# Fitting a helical minibinder to a GRAM domain-containing protein

The site on this archaeal GRAM domain-containing protein posed a problem of mixed chemistry. Greasy side chains on its strands and a neighbouring loop lay among charged groups and exposed backbone, so a binder had to cover the former without stranding the latter. All structures and outcomes here came from computation, and none was tested at the bench.

Target sequence: MAKEVQKDPVLGEIKGKMPLYKNGLDMSGDIILCEEGLIVRAEGNTLKVPFRYVQMLEKASDMPLGKVGVEFEAYDQMGEKHYFSFGMSEQHFKTLKKAIGK

Starting binder: NKKAKRRRELARELEKELKFLESLYKEAKELYGGPGSSKKARKLVKQLKKLAKKAKAALERYKADPDIDDDSLYDEVAAISQDFSGAYLEAQMQ

A model of the two together, with the target as the first chain:
């Protein structure tokens, strides 16, 4: 019954999941932090992004209860640019920003 | 009437946050709270429960006492939510 390490075949070991918010504090998706990148599940899409493909991860606003509004931009491996706007815990945002190196 | 509207709005936002914290706690309990998980992970799951309970208690005090300061309540629940977020992620990293 020991827990197995979960791994994405492209992005490596799964480190943790961070909930996302939309329209105030309504939960809407998540970001899965992996060893080599992110799995972003937002706005009905799933995007696998190596860290180097992240073009923007910026705080755009304050939100209630220790959350921040975030703007995220990344290229996929086909060269298409994706943009998402969401809320997340400020602590999770700081962790994510450190992981990406921005 | 403006004050009463602001208090209802704050209470509504706090109830959303509480519902969210409780759902995350239930998820974490199922995934990391059992005997197959590390001692540290189980301890973190217990901390999540205590934090959610603390936030609920703060909201109930606010509802029962019209003299409780809105900013003080907001700051208290915001701090609890940040602690919860940290523990939630750390439990997953165990």
């Amino acid at each position: 019954m020991a827990k197995e390490v979960q791994k994405d075949p492209v992005l490596g070991e799964i480190k943790g999941k961070m909930p996302l918010y939309k329209n105030g504090l309504d939960m809407s998706g998540d970001i899965i932090l992996c060893e080599e990148g992110l799995i972003v599940r937002a706005e009905g899409n799933t995007l696998k992004v190596p860290f180097r493909y992240v073009q923007m991860l910026e705080k755009a606003s304050d939100m209630p209860l220790g959350k921040v509004g975030v703007e995220f931009e990344a290229y996929d491996q086909m060269g298409e640019k994706h943009y998402f706007s969401f809320g997340m815990s400020e602590q999770h945002f700081k962790t994510l920003k450190k992981a990406i190196g921005k | 009437n403006k004050k009463a509207k602001r208090r209802r709005e704050l209470a509504r936002e706090l109830e959303k946050e509480l519902k969210f914290l409780e759902s995350l706690y239930k998820e974490a309990k199922e995934l990391y709270g059992g005997p197959g998980s590390s001692k540290k992970a189980r301890k973190l799951v217990k901390q999540l429960k205590k934090l959610a309970k603390k936030a609920k208690a703060a909201l109930e005090r606010y509802k029962a006492d019209p003299d409780i300061d809105d900013d003080s309540l907001y700051d208290e629940v915001a701090a609890i939510s940040q602690d919860f977020s940290g523990a939630y992620l750390e439990a997953q990293m165990q």

The 94-residue binder met the target with its first and third helices. Each round made one or two swaps in the best binder so far, the template, and was judged against it.

## The target's helix and central strands

Round 1 swapped S to R at position 85, where the binder's serine hydrogen-bonded to target S89 and H92 and lay against the histidine. The swap appeared very detrimental to predicted binding. No reliable pose emerged, perhaps because a long, positively charged side chain was hard to accommodate there.

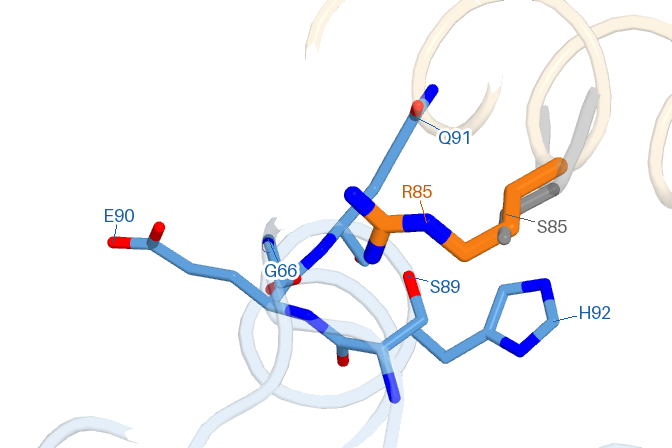
S to R at binder position 85, laid onto the earlier pose near target S89 and H92, with the old side chain gray, the new one orange and target residues blue. Only one of the repeated predictions is pictured each time, with dashes for its possible hydrogen bonds; the text follows the consensus of the predictions, so the two can differ.

Round 2 paired L to V at position 14 with F to E at position 20. The leucine had rested on target L65, and the phenylalanine on target P19, Y21 and M27. The pair far outperformed the template in the prediction and became the new one. Binder V14 only grazed L65, E20 kept Y21 and M27, and binder K16 gained target L25. A carboxylate may have suited a patch with a tyrosine hydroxyl and a lysine nearby, but neither swap could be credited alone.

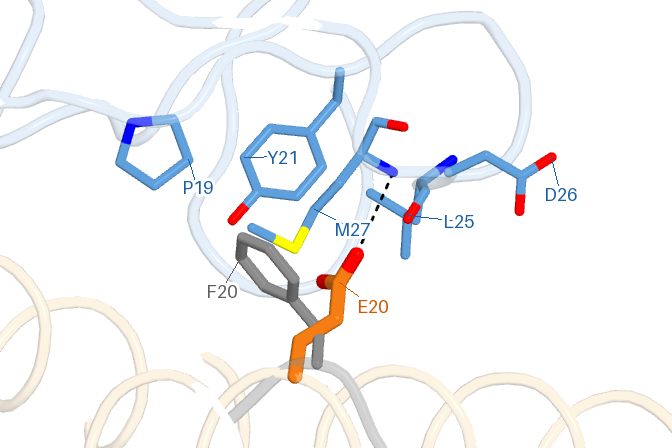
F to E at binder position 20, beside target P19, Y21 and M27.

Round 3 swapped E to I at position 17, whose glutamate lay against target L65 and formed a salt bridge with target K67. The computed call was binding sharply down. The model found no convincing pose; isoleucine could presumably cover a leucine but offered nothing to the lysine.

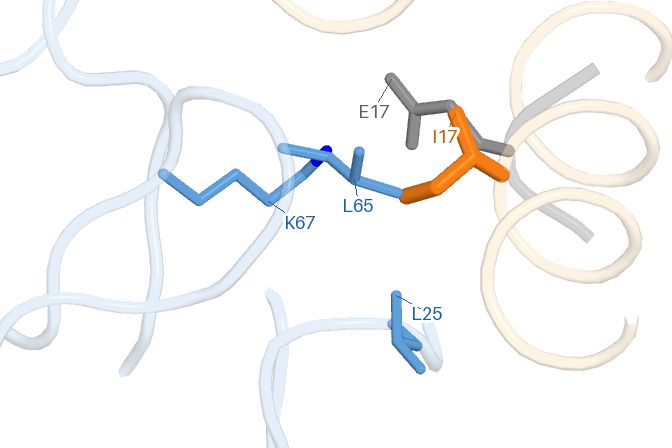
E to I at binder position 17, near target L65 and K67.

Round 4 combined E to Q at that same position with L to Y at position 89, where the leucine nestled among target G16, M18, H92 and T95. With these swaps, predicted affinity fell steeply. The pose was again uncertain, and either the missing charge or the bulky phenol could have been responsible.

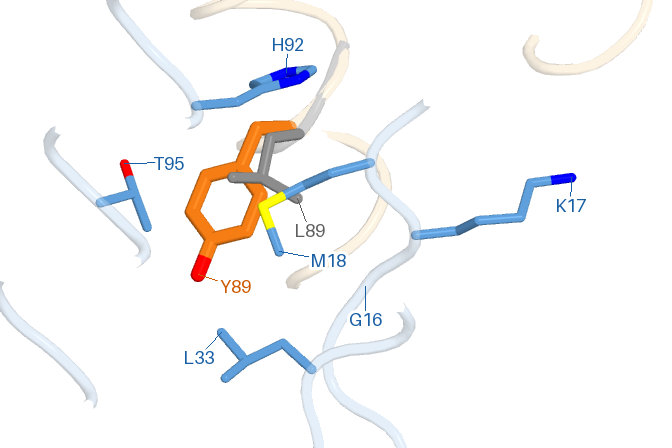
L to Y at binder position 89, laid onto the earlier pose among target G16, M18, H92 and T95.

## The strand at target G16 and K17

Round 5 swapped Q to D at position 92. The glutamine had lain along target G16 and K17, hydrogen-bonding to the latter's backbone. Modelled binding dropped a long way, and no dependable pose remained. Aspartate is shorter and lacks a side-chain donor, so it probably could not reproduce that bond.

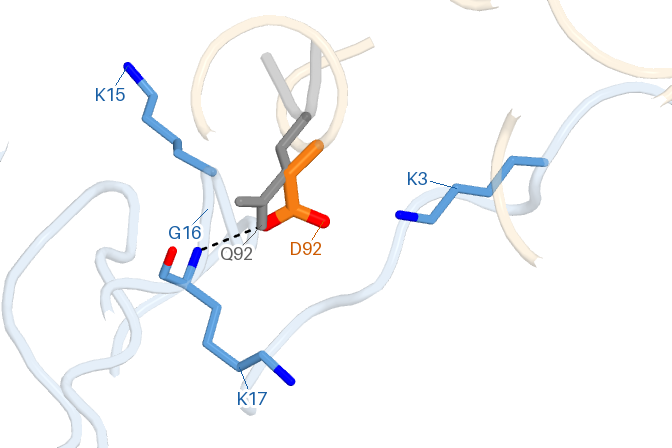
Q to D at binder position 92, near target K15, G16 and K17.

Round 6 tried Q to I at position 92 with E to D at position 27, changing both that glutamine and the glutamate salt-bridged to target K17. The pair greatly weakened predicted affinity. Without a trustworthy pose, the loss of the amide could not be separated from the shortening of the acid.

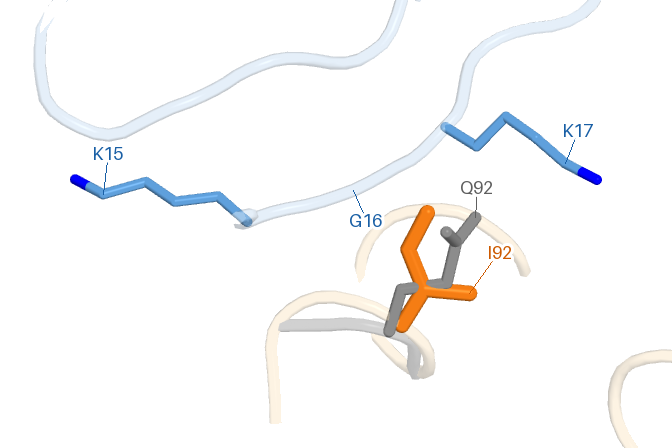
Q to I at binder position 92, laid onto the earlier pose by target G16 and K17.

## The loop around target L65 and its surroundings

Round 7 swapped Y to H at position 74, where the tyrosine leaned on target P64 and L65. This appeared beneficial to computed binding, and the variant became the template. Histidine stayed against L65 and hydrogen-bonded to its backbone, while binder S81 lost its bond to that backbone and binder Q82 eased off target G66. The smaller polar ring may have fitted the loop's edge better.

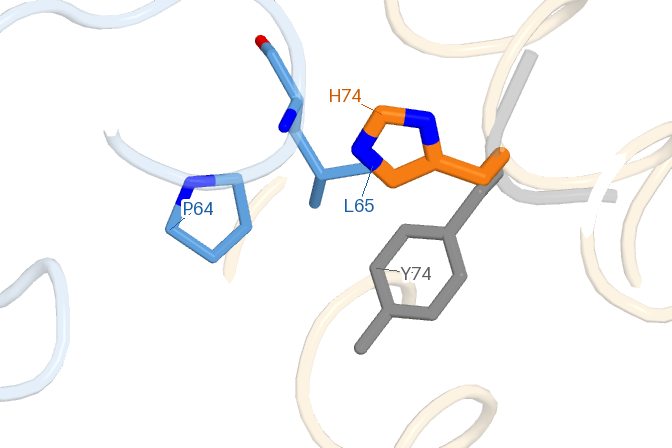
Y to H at binder position 74, against target P64 and L65.

Round 8 paired E to R at position 13 with Q to F at position 82. The glutamate had touched target P64, while the glutamine only skimmed target G66, E90 and Q91. The variant fell far short of the template in predicted binding. It had no credible pose, and the sparse original contacts did not explain why.

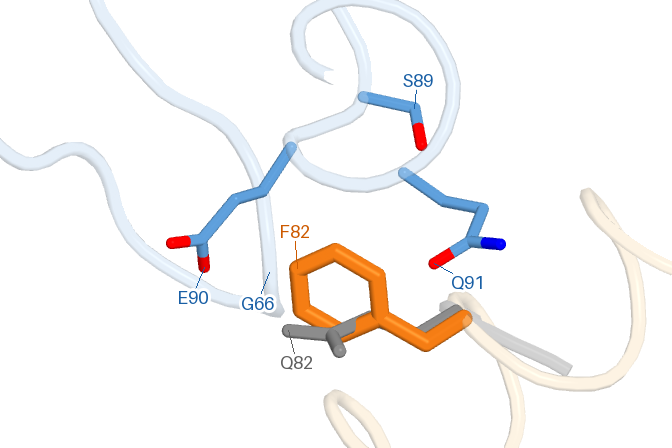
Q to F at binder position 82, laid onto the earlier pose near target G66, E90 and Q91.

Round 9 combined S to A at position 81, which hydrogen-bonded to target K67, with M to T at position 93, which rested on target K15. The computed verdict was binding down. Binder A81 merely brushed target L65, and T93 scarcely reached K15. Each swap gave up a contact, so either might have mattered.

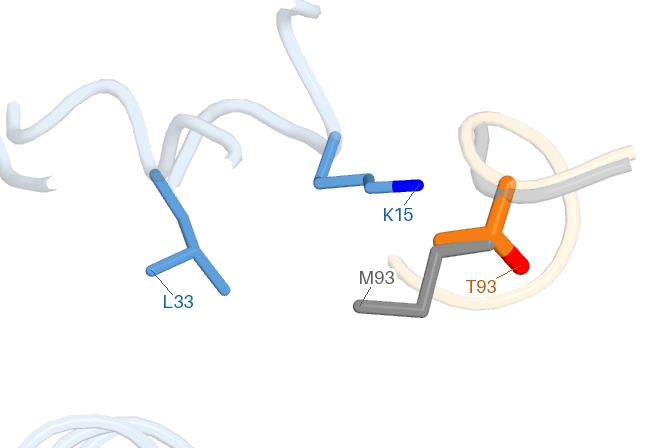
M to T at binder position 93, with target K15 and L33.

Round 10 swapped A to L at position 78, another contact with target L65. Predicted affinity slid a long way. The leucine still touched L65, but binder V14 and H74 lost hold of it. Binder S81 regained its bond to the L65 backbone and S85 met target Q91, evidently too little compensation. The added bulk probably wedged the loop away from its other partners.

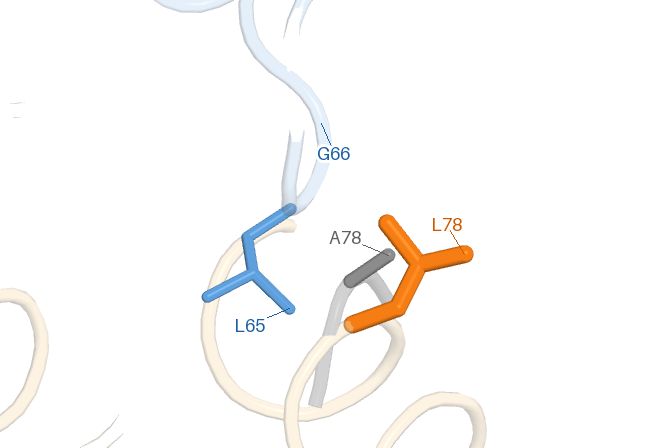
A to L at binder position 78, beside target L65 and G66.

## Along the binder's third helix

Round 11 swapped Q to L at position 92, the glutamine bonded to the backbone of target K17. Computed binding dropped heavily. Leucine still covered target G16 and K17 but made no hydrogen bond. Binder S85 picked up target Q91, while binder K16 let go of target G24 and L25. Together with the aspartate and isoleucine variants, this suggested that the amide mattered more than filling the space.

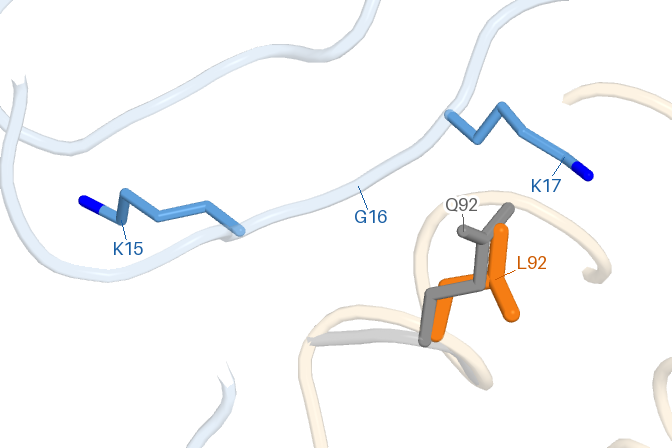
Q to L at binder position 92, over target G16 and K17.

Round 12 swapped S to M at position 85, the serine bonded to target S89 and H92. This improved predicted affinity and was carried forward. Methionine packed against both residues and kept the backbone bond to H92, although the bond to S89 disappeared, as did that between binder S81 and target K67. Given the arginine result, the spot seemed to welcome a longer side chain that was flexible and uncharged.

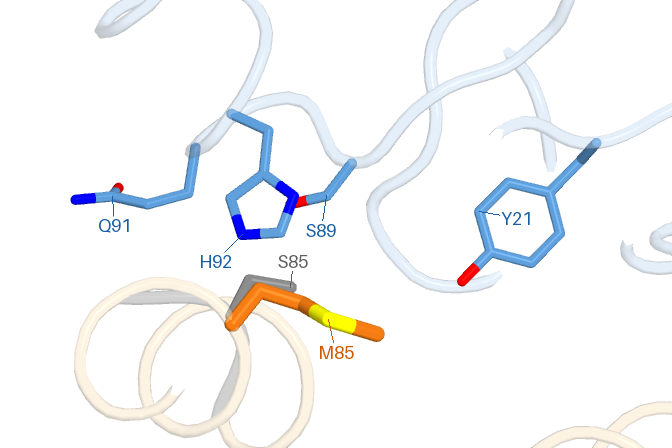
S to M at binder position 85, against target S89 and H92.

## Around the rim

Round 13 swapped K to T at position 16. The lysine had bonded to the backbone of target G24, lain on L25 and paired with D26. The swap appeared inconsequential for predicted binding, so the template stayed. Threonine kept only L25, suggesting that the polar contacts were worth little more than the water they displaced.

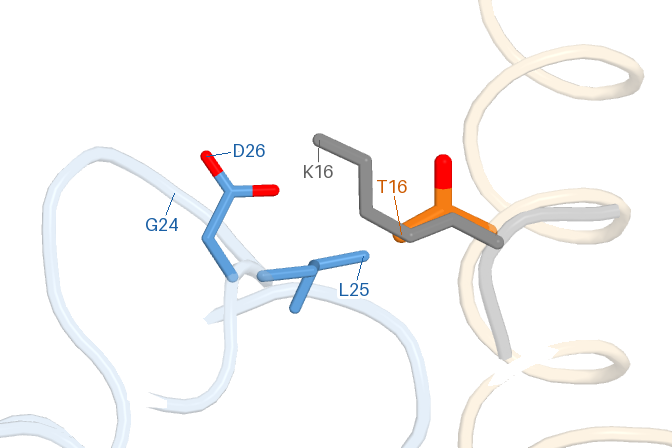
K to T at binder position 16, near target G24, L25 and D26.

Round 14 swapped Q to M at position 82, by then hydrogen-bonded to target E90. The variant roughly matched the template in the model and was not kept. Methionine lay against target G66 and E90, while binder K16 lost its bond to target G24. Packing seemed a fair trade for hydrogen bonding here.

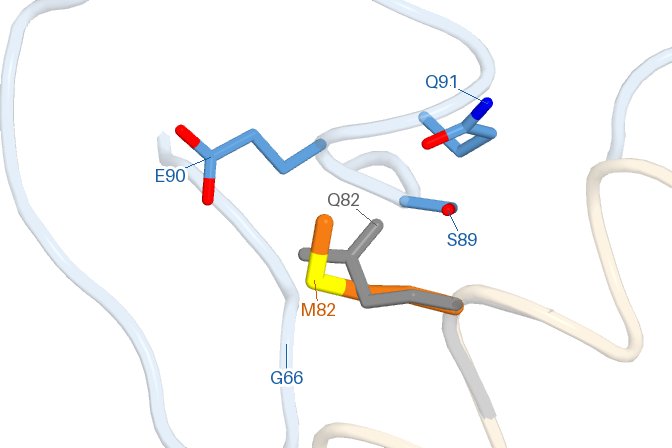
Q to M at binder position 82, between target G66 and E90.

Round 15 swapped E to A at position 13, which touched target P64. Predicted binding came out flat, leaving the template unchanged. Alanine just grazed target L65, so the glutamate had probably contributed little.

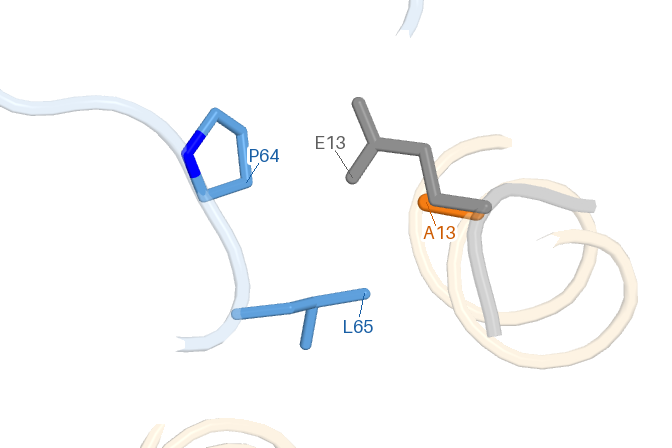
E to A at binder position 13, near target P64 and L65.

Round 16 paired E to Q at position 20 with H to F at position 74. The glutamate had hydrogen-bonded to target Y21, touched M27 and salt-bridged K67; the histidine had contacted target P64 and L65, including the L65 backbone. Modelled affinity was preserved, and neither swap was adopted. Binder Q20 bonded instead to the backbone of target L25 and M27, while F74 kept the packing without the hydrogen bond. Several neighbouring contacts shifted, including a restored bond from binder S81 to target K67, so gains may have offset losses.

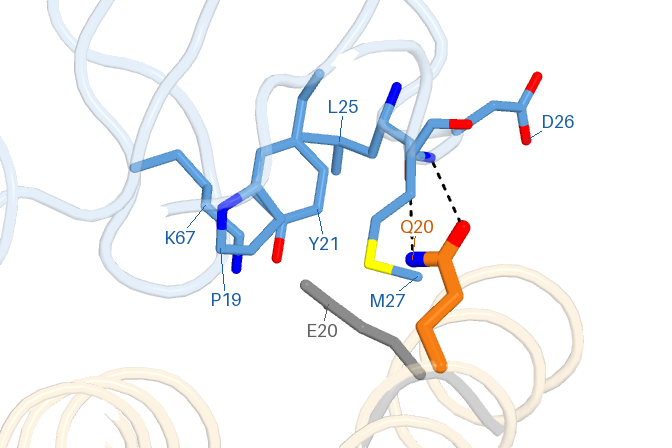
E to Q at binder position 20, among target Y21, L25, M27 and K67.

## Target K17 and the M18 pocket

Round 17 combined E to Y at position 27, the partner of target K17, with L to F at position 89, seated among target G16, M18, H92 and T95. Predicted binding dropped. Tyrosine lay against K17 without a salt bridge, and phenylalanine reached target L33 but left H92. Binder M93 also lost target K15, and binder K16 its bond to target G24. Lost charge, crowding or both may have been responsible.

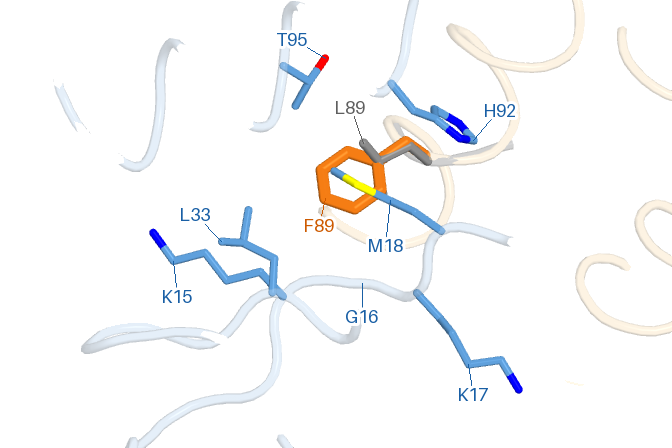
L to F at binder position 89, among target M18, L33, H92 and T95.

Round 18 swapped E to R at position 27 alone, again replacing the acid paired with target K17. This severely weakened predicted affinity. Arginine found no lasting partner and the pose shifted, pulling binder E20 off target Y21 and binder K16 off the target G24 backbone. Repulsion from K17 was a plausible cause, and every variant lacking this glutamate had fared worse than its template.

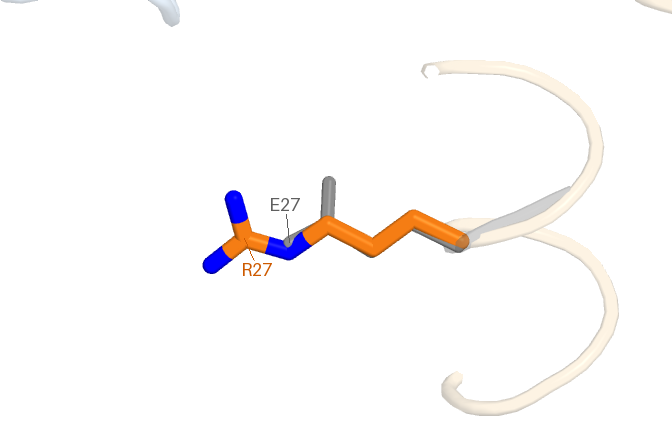
E to R at binder position 27, with the earlier binder laid onto the variant's pose and no target residues drawn.

## What the target wanted

The best design came from round 12, with a confidently modelled interface and predicted binding far better than the start. It carried L to V at position 14, F to E at position 20, Y to H at position 74 and S to M at position 85.

Final binder: NKKAKRRRELAREVEKELKELESLYKEAKELYGGPGSSKKARKLVKQLKKLAKKAKAALERYKADPDIDDDSLHDEVAAISQDFMGAYLEAQMQ

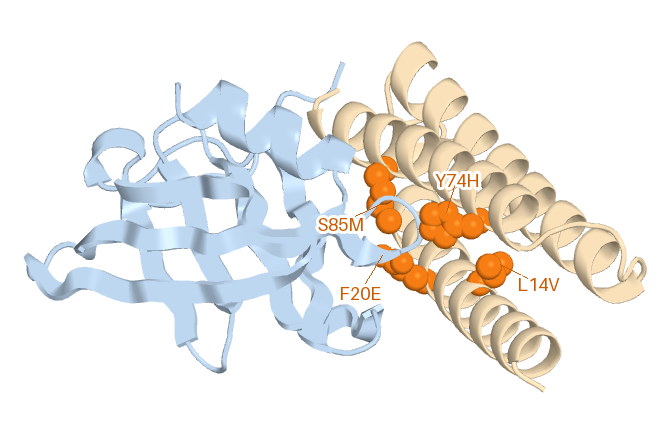
The whole final complex, with the target pale blue, the binder pale orange and side chains that differ from the start as orange spheres.

The predictions favored glutamates at binder positions 17 and 27, facing target K67 and K17, and glutamine at 92 to bond with the K17 backbone. Target L65 was best enclosed by binder V14, V77, a small A78 and H74, which beat tyrosine. Methionine at binder position 85 suited target S89 and H92. Leucine at 89 remained the safest choice beside target M18, and a polar residue at 20 was compatible with the best results, though neither position was tested alone. Binder positions 13, 16 and 82 each tolerated a change without gain.

The predictions argued against arginine at binder positions 27 and 85, extra bulk at 78, and trading the charge at 17 or the amide at 92 for a greasy side chain.